Target, a Bowman-Birk type trypsin inhibitor from wheat: EEAMPSAWPCCDECGTCTRMIPPRCTCMDVSPSGCHPACKNCVQTTLGGRDVFWCMLRIENFCKRRCTPAR

Starting antibody Fv: VH: EVQLVQSGAEVKKPGSSVKVSCKASGYTFNDLNISWVRQAPGQGLEWMGVIIPRFNLGNYAQKFQGRVTITADESTSTAYMELSSLRSEDTAVYYCARELLGRVLTIIYWGQGTLVTVSS VL: NFMLTQPHSVSESPGKTVTISCTRSSGSSLDSSVQWYQQRPGSAPTTVIYEGDKRPSGVPDRFSGSIDSSSNSASLTISGLKTEDEADYYCQSLGGGPYTAVFGGGTKLTVL

This is the structural model for those sequences.
């Protein structure tokens, strides 16, 4: 079962980050069903011809922790 | 250690298809995206697309949309690139390349390359 | 959408320093997601810089990278040039959407 949204922001597939401290990063995570409820700019886009949802925000420390276990 | 080992060179006729394989060793295959990059003789590197194994989904550069299919087989840890309707200008070395874990398209590891020659 | 522009060629003498630029033509600012690849004649590319300024294991510290956000450019600097550094060099960054990449046109480095 998907965990509660209490651990957001998190990112499994980091995009780009500014060189500021703390860095502001984008996240490449996509979902067929929607973005995390806290994402204020959830866009529907295409990836490989499929409709997906992508959180199109640049957030402080977006890539600091993963959403899922890496192991 | 990360290794990417590609299938051998191929000679193809115009109008046919080619399918190049790239066997990845090491870490969990579904956690890492594999890109395909080609290089025509005397030319630069050209990104063709990527397989995202977690979603079983390919994403392609616009130039190749409709002619390329990039896939993955988790059970054999192998990615594939298939290019159809070959023309002489598709003669190139085709590389697979793999990203650093957790950093989308931060390509670190390169396969040895596969020469595909398209001649009439 | 946008391109990564590199000089077509650069040359410099052994022992000297060369800098190769990579400039994003438009769109969002170039940031820490830039990689640099070295390709010697007849060989596959190898990564010499990733994430703007980091070196993979085994790459000598005479290779360095930097990002200049104000000019929307990245640079690869090779100091103490050796003849074996003669190669083509490519920059790469993320493209304009999820899971897309773009490569620069490449720079031929001649060591004379």
């Amino acid at each position: 079962e998907e965990a509660m949204p209490s651990a957001w922001p998190c990112c499994d597939e980091c995009g780009t980050c500014t060189r500021m401290i703390p860095p502001r990063c984008t996240c490449m995570d996509v979902s067929p069903s929607g973005c995390h409820p806290a994402c204020k700019n959830c866009v529907q886009t295409t990836l490989g011809g499929r409709d997906v949802f992508w959180c199109m925000l640049r957030i402080e420390n977006f890539c600091k922790r993963r959403c899922t276990p890496a192991r | 250690e990360v290794q990417l080992v590609q299938s051998g060179a191929e000679v193809k006729k115009p109008g046919s298809s080619v399918k190049v394989s790239c066997k990845a060793s090491g870490y969990t295959f579904n956690d890492l995206n594999i890109s395909w990059v080609r290089q025509a003789p005397g030319q630069g590197l050209e990104w063709m697309g990527v397989i995202i194994p977690r979603f079983n989904l390919g994403n392609y550069a616009q130039k190749f949309q409709g002619r390329v299919t990039i896939t993955a087989d988790e059970s054999t840890s192998t990615a594939y690139m298939e290019l159809s309707s070959l023309r002489s200008e598709d003669t190139a070395v085709y590389y697979c390349a793999r990203e650093l874990l957790g950093r989308v398209l931060t390509i670190i590891y390169w396969g040895q390359g596969t020469l595909v020659t398209v001649s009439s | 959408n946008f391109m990564l522009t590199q000089p077509h060629s650069v040359s410099e003498s052994p022992g000297k320093t060369v800098t190769i630029s990579c400039t994003r033509s438009s769109g969002s600012s170039l940031d820490s997601s830039v990689q640099w690849y070295q390709q010697r004649p007849g060989s596959a590319p190898t990564t010499v810089i990733y994430e703007g300024d980091k070196r993979p294991s085994g790459v000598p510290d005479r290779f360095s990278g930097s990002i200049d956000s104000s000019s929307n450019s990245a640079s690869l600097t090779i100091s103490g040039l050796k003849t074996e550094d003669e190669a083509d060099y490519y920059c790469q960054s993320l493209g304009g959407g999820p899971y897309t990449a773009v490569f620069g046109g490449g720079t031929k480095l001649t060591v004379l």

The site has a hydrophobic patch (target M28, V30, L47 and W54) and a loop running from acidic D12 and E13 through C14 and T16 to R19, with further arginines around it. At the start, the heavy chain (HC) takes the acidic end, the light chain (LC) takes T16, R19 and R58, and they share the hydrophobic patch. Binder residues carry an HC or LC prefix, all others belong to the target, and numbering is sequential along each chain. Every structure and binding outcome here is computed, not measured.

### Step 1: HC N33R/R54K

HC N33 in CDR-H1 hydrogen bonds to E13, and HC R54 in CDR-H2 forms a salt bridge with D12. In the double mutant, predicted target binding is enhanced, and it becomes the current lead.

The pose shifts. HC K54 lies against E13 and pairs with its charge, while HC R33 has no steady partner. An unfavorable approach of HC E99 to E13 also disappears. Better electrostatics around E13 is a plausible reason, though neither mutation can be credited alone.

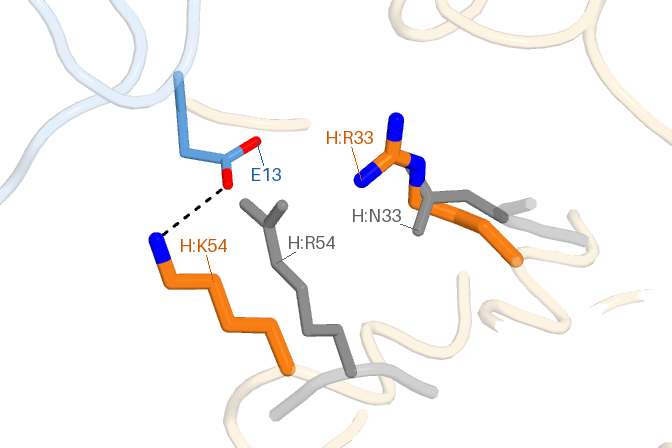
HC N33R/R54K near target E13, with the old binder laid onto the new pose (old side chains gray, new ones orange, target residues blue). Each close-up shows one of several predicted models, with close polar atoms joined by dashes; the text counts only contacts that most of the models share.

### Step 2: LC K54E/G97I

LC K54 in CDR-L2 sits near the like-charged R19, and LC G97 in CDR-L3 grazes W54. The pair likely makes the modelled binder neither tighter nor looser than the current lead, so it is not kept.

LC E54 removes the repulsion but finds no partner, and LC I97 still only grazes W54. In the shifted pose, the E13 salt bridge passes from HC K54 to HC R33, so little seems to be gained overall.

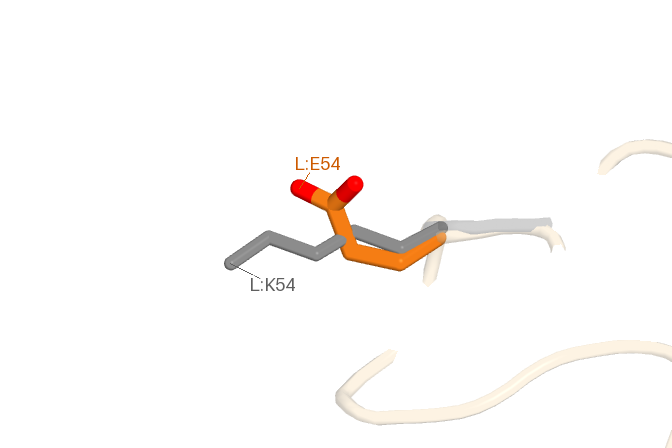
LC K54E, with the old binder laid onto the new pose and no target residue close enough to draw.

### Step 3: HC G58N/LC D31Y

HC G58 in CDR-H2 lightly touches G48, while LC D31 in CDR-L1 rests against R58 in a salt bridge. Taken as a pair, the mutations appear to disfavor predicted binding, and the current lead stays.

LC Y31 still contacts R58 but cannot pair with its charge, and HC N58 only brushes L47 and G48. The lost salt bridge is the natural suspect, although HC L57 also comes off L47 and the two mutations are not separated.

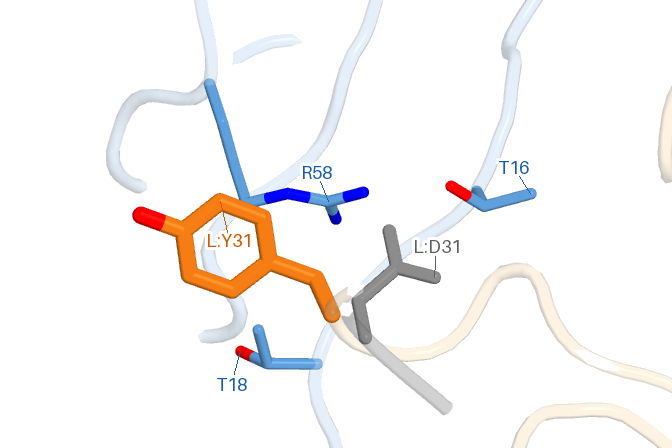
LC D31Y with target T16, T18 and R58.

### Step 4: HC K54H/LC E51Y

HC K54 holds the E13 salt bridge, and LC E51 in CDR-L2 hydrogen bonds to R19 through its own backbone. Were the binder to take on both mutations, the expected result would be no change in binding. Neither is kept.

HC H54 nearly lets go of E13, but HC R33 picks up the salt bridge, which may compensate. LC Y51 keeps the bond to R19 and adds one to the C17 backbone.

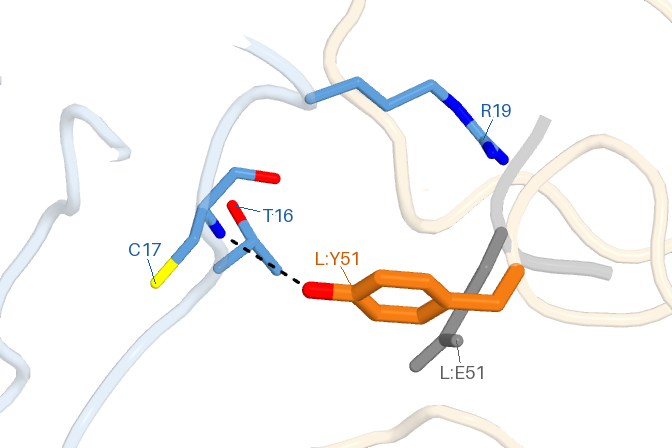
LC E51Y with target T16, C17 and R19.

### Step 5: LC S32M

LC S32 in CDR-L1 skims C17 and T18. So, the variant versus the current lead: they are predicted to bind the same, and serine stays.

LC M32 reaches R19, but packing is lost between HC V104 and M28 and between LC D31 and R58. The gains and losses may simply cancel.

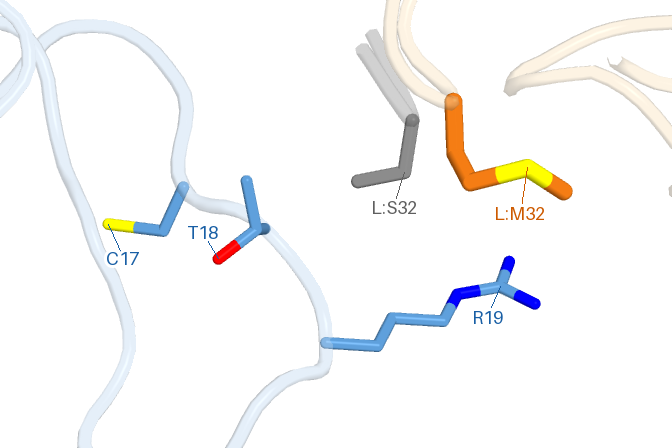
LC S32M with target C17, T18 and R19.

### Step 6: HC L57V/LC P98L

HC L57 in CDR-H2 lies on L47 and G48, and LC P98 in CDR-L3 fits against V30, T45 and W54. Predicted binding by the variant trails that of the current lead, so it is dropped.

The pose moves. The shorter HC V57 contacts G48 and R50 but leaves L47, LC L98 trades T45 for M28, and HC N59 loses its hydrogen bond to the G48 backbone. Both replacements are hydrophobic, which suggests that this patch is sensitive to shape as well.

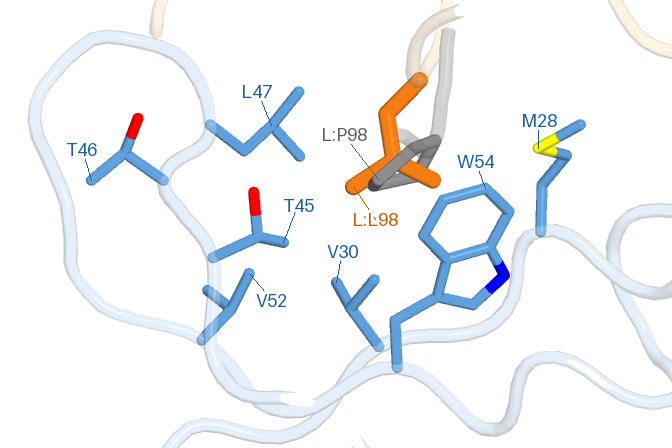
LC P98L among target residues including M28, V30, T45 and W54.

### Step 7: HC R33M

HC R33 has no consistent target contact in the current lead. In the methionine mutant, computed binding is preserved, and the lead is unchanged.

HC M33 finds no partner either. The charge here seems dispensable while HC K54 is available to pair with E13.

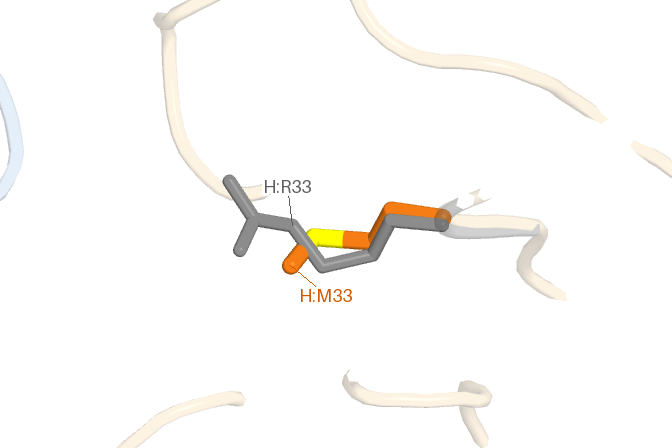
HC R33M, with the old binder laid onto the new pose and no target residue within drawing range.

### Step 8: LC G96L

LC G96 in CDR-L3 makes only glancing contact with W54 and M56. Leucine likely leaves the binder neither tighter nor looser in the prediction, and it is not carried forward.

LC L96 remains just as marginal. Extra hydrophobic bulk presumably earns little unless it is actually buried against the target.

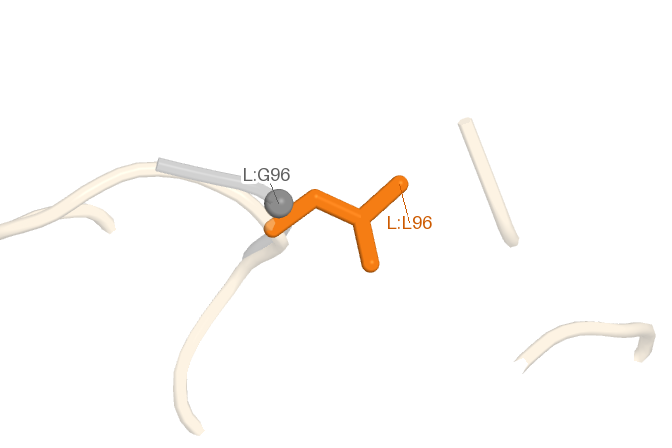
LC G96L, with no target residue near enough to draw.

### Step 9: HC V104T/LC G97F

HC V104 in CDR-H3 sits against M28, and LC G97 grazes W54. Taken together, the mutations appear to disfavor modelled binding, and both are discarded.

HC T104 keeps M28 and hydrogen bonds to E13, whose salt bridge moves from HC K54 to HC R33. LC F97 hardly reaches T45 and W54. Burying a hydroxyl in place of a methyl may cost more than the new bond repays, but the phenylalanine could also contribute.

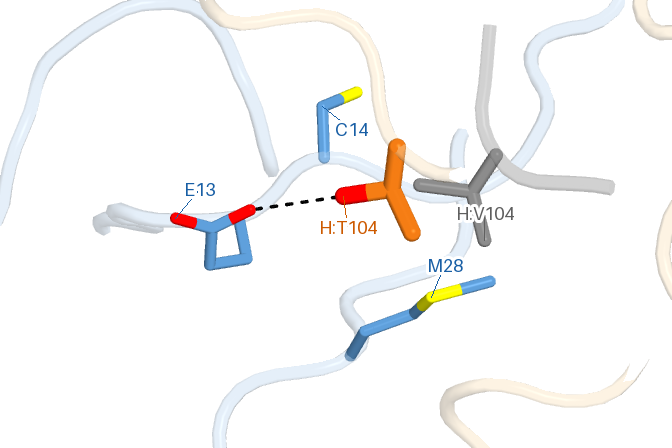
HC V104T with target E13, C14 and M28.

### Step 10: LC L30D

LC L30 in CDR-L1 makes no lasting contact with the target. Were the binder to take on aspartate, the result would be a slight improvement in predicted binding. This variant becomes the current lead.

LC D30 forms a salt bridge with R24, and HC R33 also engages E13. The likely benefit is that an idle hydrophobic side chain becomes a charge partner for the basic side of the site.

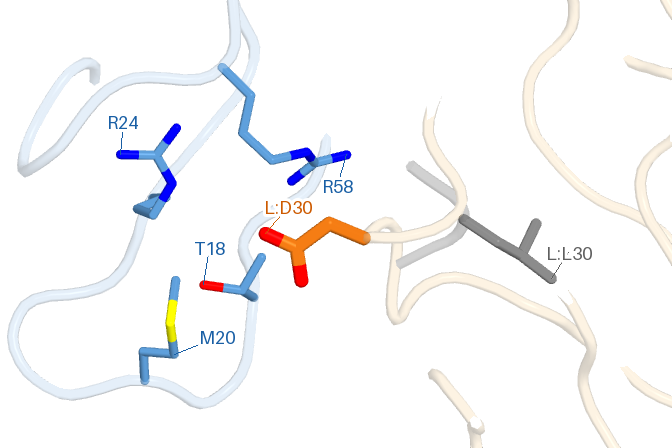
LC L30D with target T18, M20, R24 and R58.

### Step 11: LC S33E/G96D

LC S33 in CDR-L1 rests on T16, and LC G96 is at the fringe of W54 and M56. So, the variant versus the current lead: the variant is predicted to bind tighter, and both mutations are carried forward.

LC E33 lies against T18, while LC D96 stays peripheral. HC V104 gains a backbone-to-backbone hydrogen bond with C14, and LC E51 bonds to the C17 backbone, though LC D31 and LC S32 give up some contacts. Neither new acid forms a salt bridge, so direct contacts do not clearly explain the gain. Better seating on the loop or longer-range attraction to the arginines may contribute.

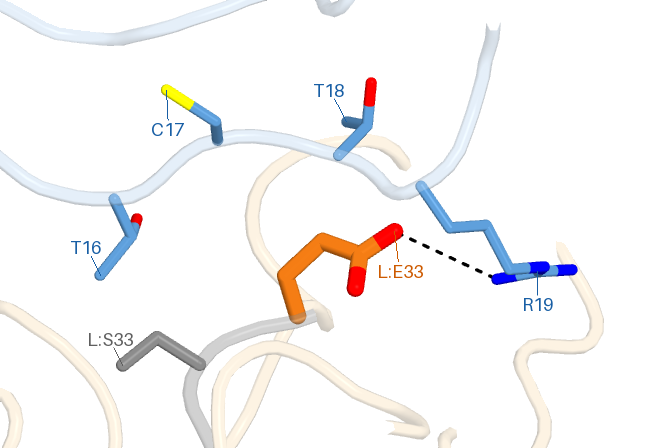
LC S33E with target T16, C17, T18 and R19.

### Step 12: HC R33N/V104T

HC R33 now forms a salt bridge with E13. HC V104 packs against E13, C14 and M28 and holds its backbone bond to C14. Computed binding by the variant falls behind that of the current lead, which stays.

HC N33 scarcely reaches E13. HC T104 hydrogen bonds to it, but both E13 salt bridges are gone and HC E99 again sits close to that carboxylate. Neutral hydrogen bonds seem a poor substitute for charge pairing here, although packing on L47 is reduced too.

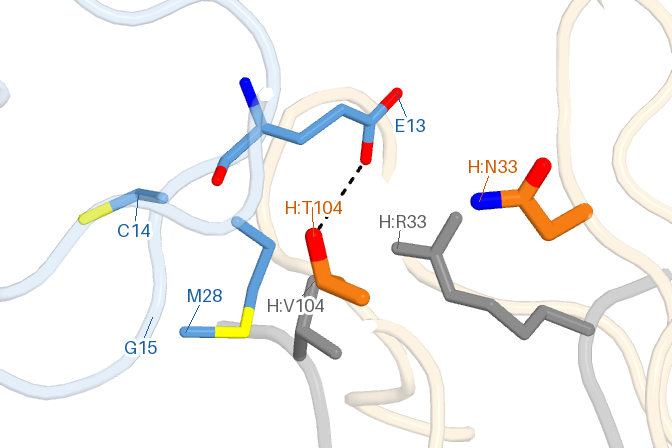
HC R33N/V104T with target E13, C14, G15 and M28.

### Step 13: HC V104T

This time HC V104, with its contacts to E13, C14 and M28, changes alone. In this mutant, predicted binding is probably diminished, so valine stays.

HC T104 keeps M28 and hydrogen bonds with the backbone of C14 and G15, but no longer packs against E13 or C14. All three variants carrying this threonine lean the same way despite added hydrogen bonds. That suggests a preference for a nonpolar side chain, though the isolated result is uncertain.

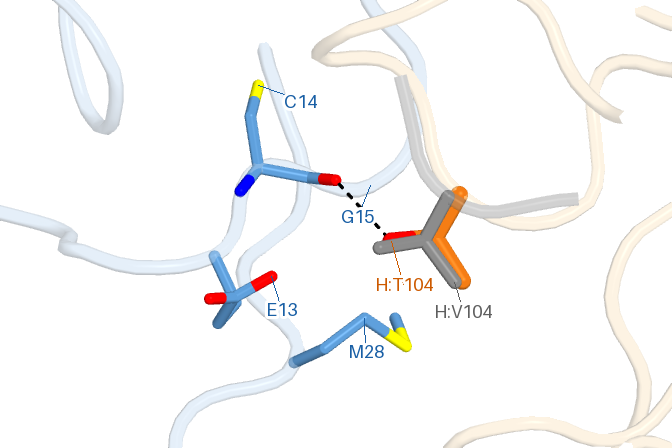
HC V104T with target E13, C14, G15 and M28.

### Step 14: HC K54R/LC Y99M

HC K54 pairs with E13, and LC Y99 in CDR-L3 spans M28 and L47. The mutations likely make the binder far looser than the current lead in the prediction, and they are rejected.

No reliable pose emerges, so there are no new contacts to interpret. HC R54 was compatible with a pose in the starting design, which points suspicion at losing the aromatic ring of LC Y99. That mutation is never tested alone, however.

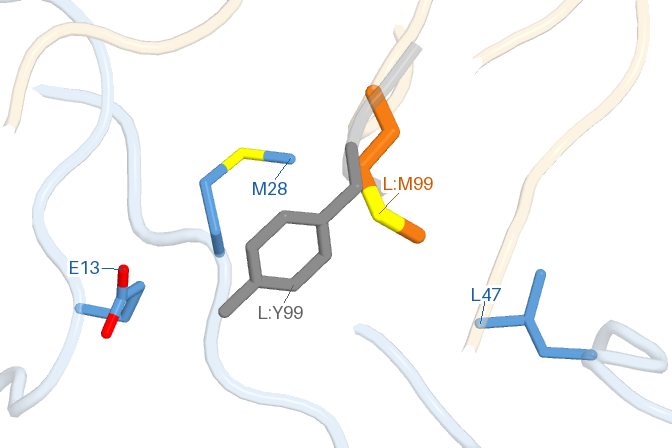
LC Y99M with target E13, M28 and L47.

### The resulting design

The best design is the lead from step 11, carrying HC N33R/R54K and LC L30D/S33E/G96D. It is predicted to bind far better than the start, with moderate confidence in the modelled interface.

Final sequence: VH: EVQLVQSGAEVKKPGSSVKVSCKASGYTFNDLRISWVRQAPGQGLEWMGVIIPKFNLGNYAQKFQGRVTITADESTSTAYMELSSLRSEDTAVYYCARELLGRVLTIIYWGQGTLVTVSS VL: NFMLTQPHSVSESPGKTVTISCTRSSGSSDDSEVQWYQQRPGSAPTTVIYEGDKRPSGVPDRFSGSIDSSSNSASLTISGLKTEDEADYYCQSLGDGPYTAVFGGGTKLTVL

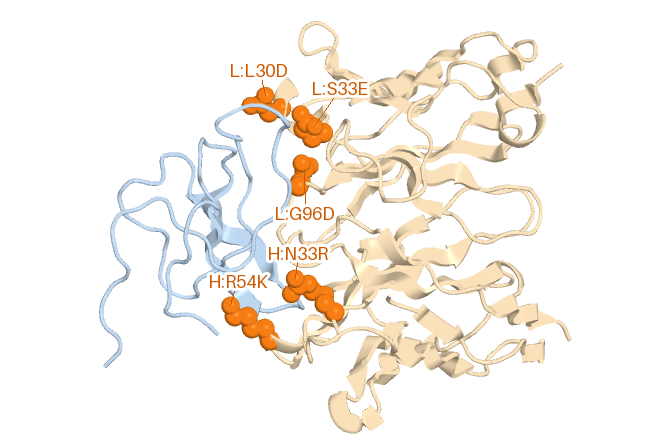
The whole final complex, with the target pale blue, the binder pale orange and side chains that differ from the start as orange spheres.

### What this target wants

The predictions favor positive charge facing E13. HC K54 and HC R33 both supply it, and each seems able to cover for the other. On the basic side they favor acids: LC D30 for R24, LC D31 for R58 and LC D53 for R19, with LC E33 and LC D96 helpful as a pair.

For packing, they favor keeping the existing shapes. HC I52, F55 and L57 gather around target L47, LC P98 meets V30 and W54, and aromatic LC Y99 covers M28 and L47. HC N59 bonds to the G48 backbone, and nonpolar HC V104 sits against C14 and M28.

They argue against leaving E13 without a positive partner and, more tentatively, against threonine at HC 104. Replacing LC D31, HC L57, LC P98 or LC Y99 looks risky, though that evidence comes from paired mutations. Extra hydrophobic bulk at LC 32, 96 or 97 brings no predicted benefit.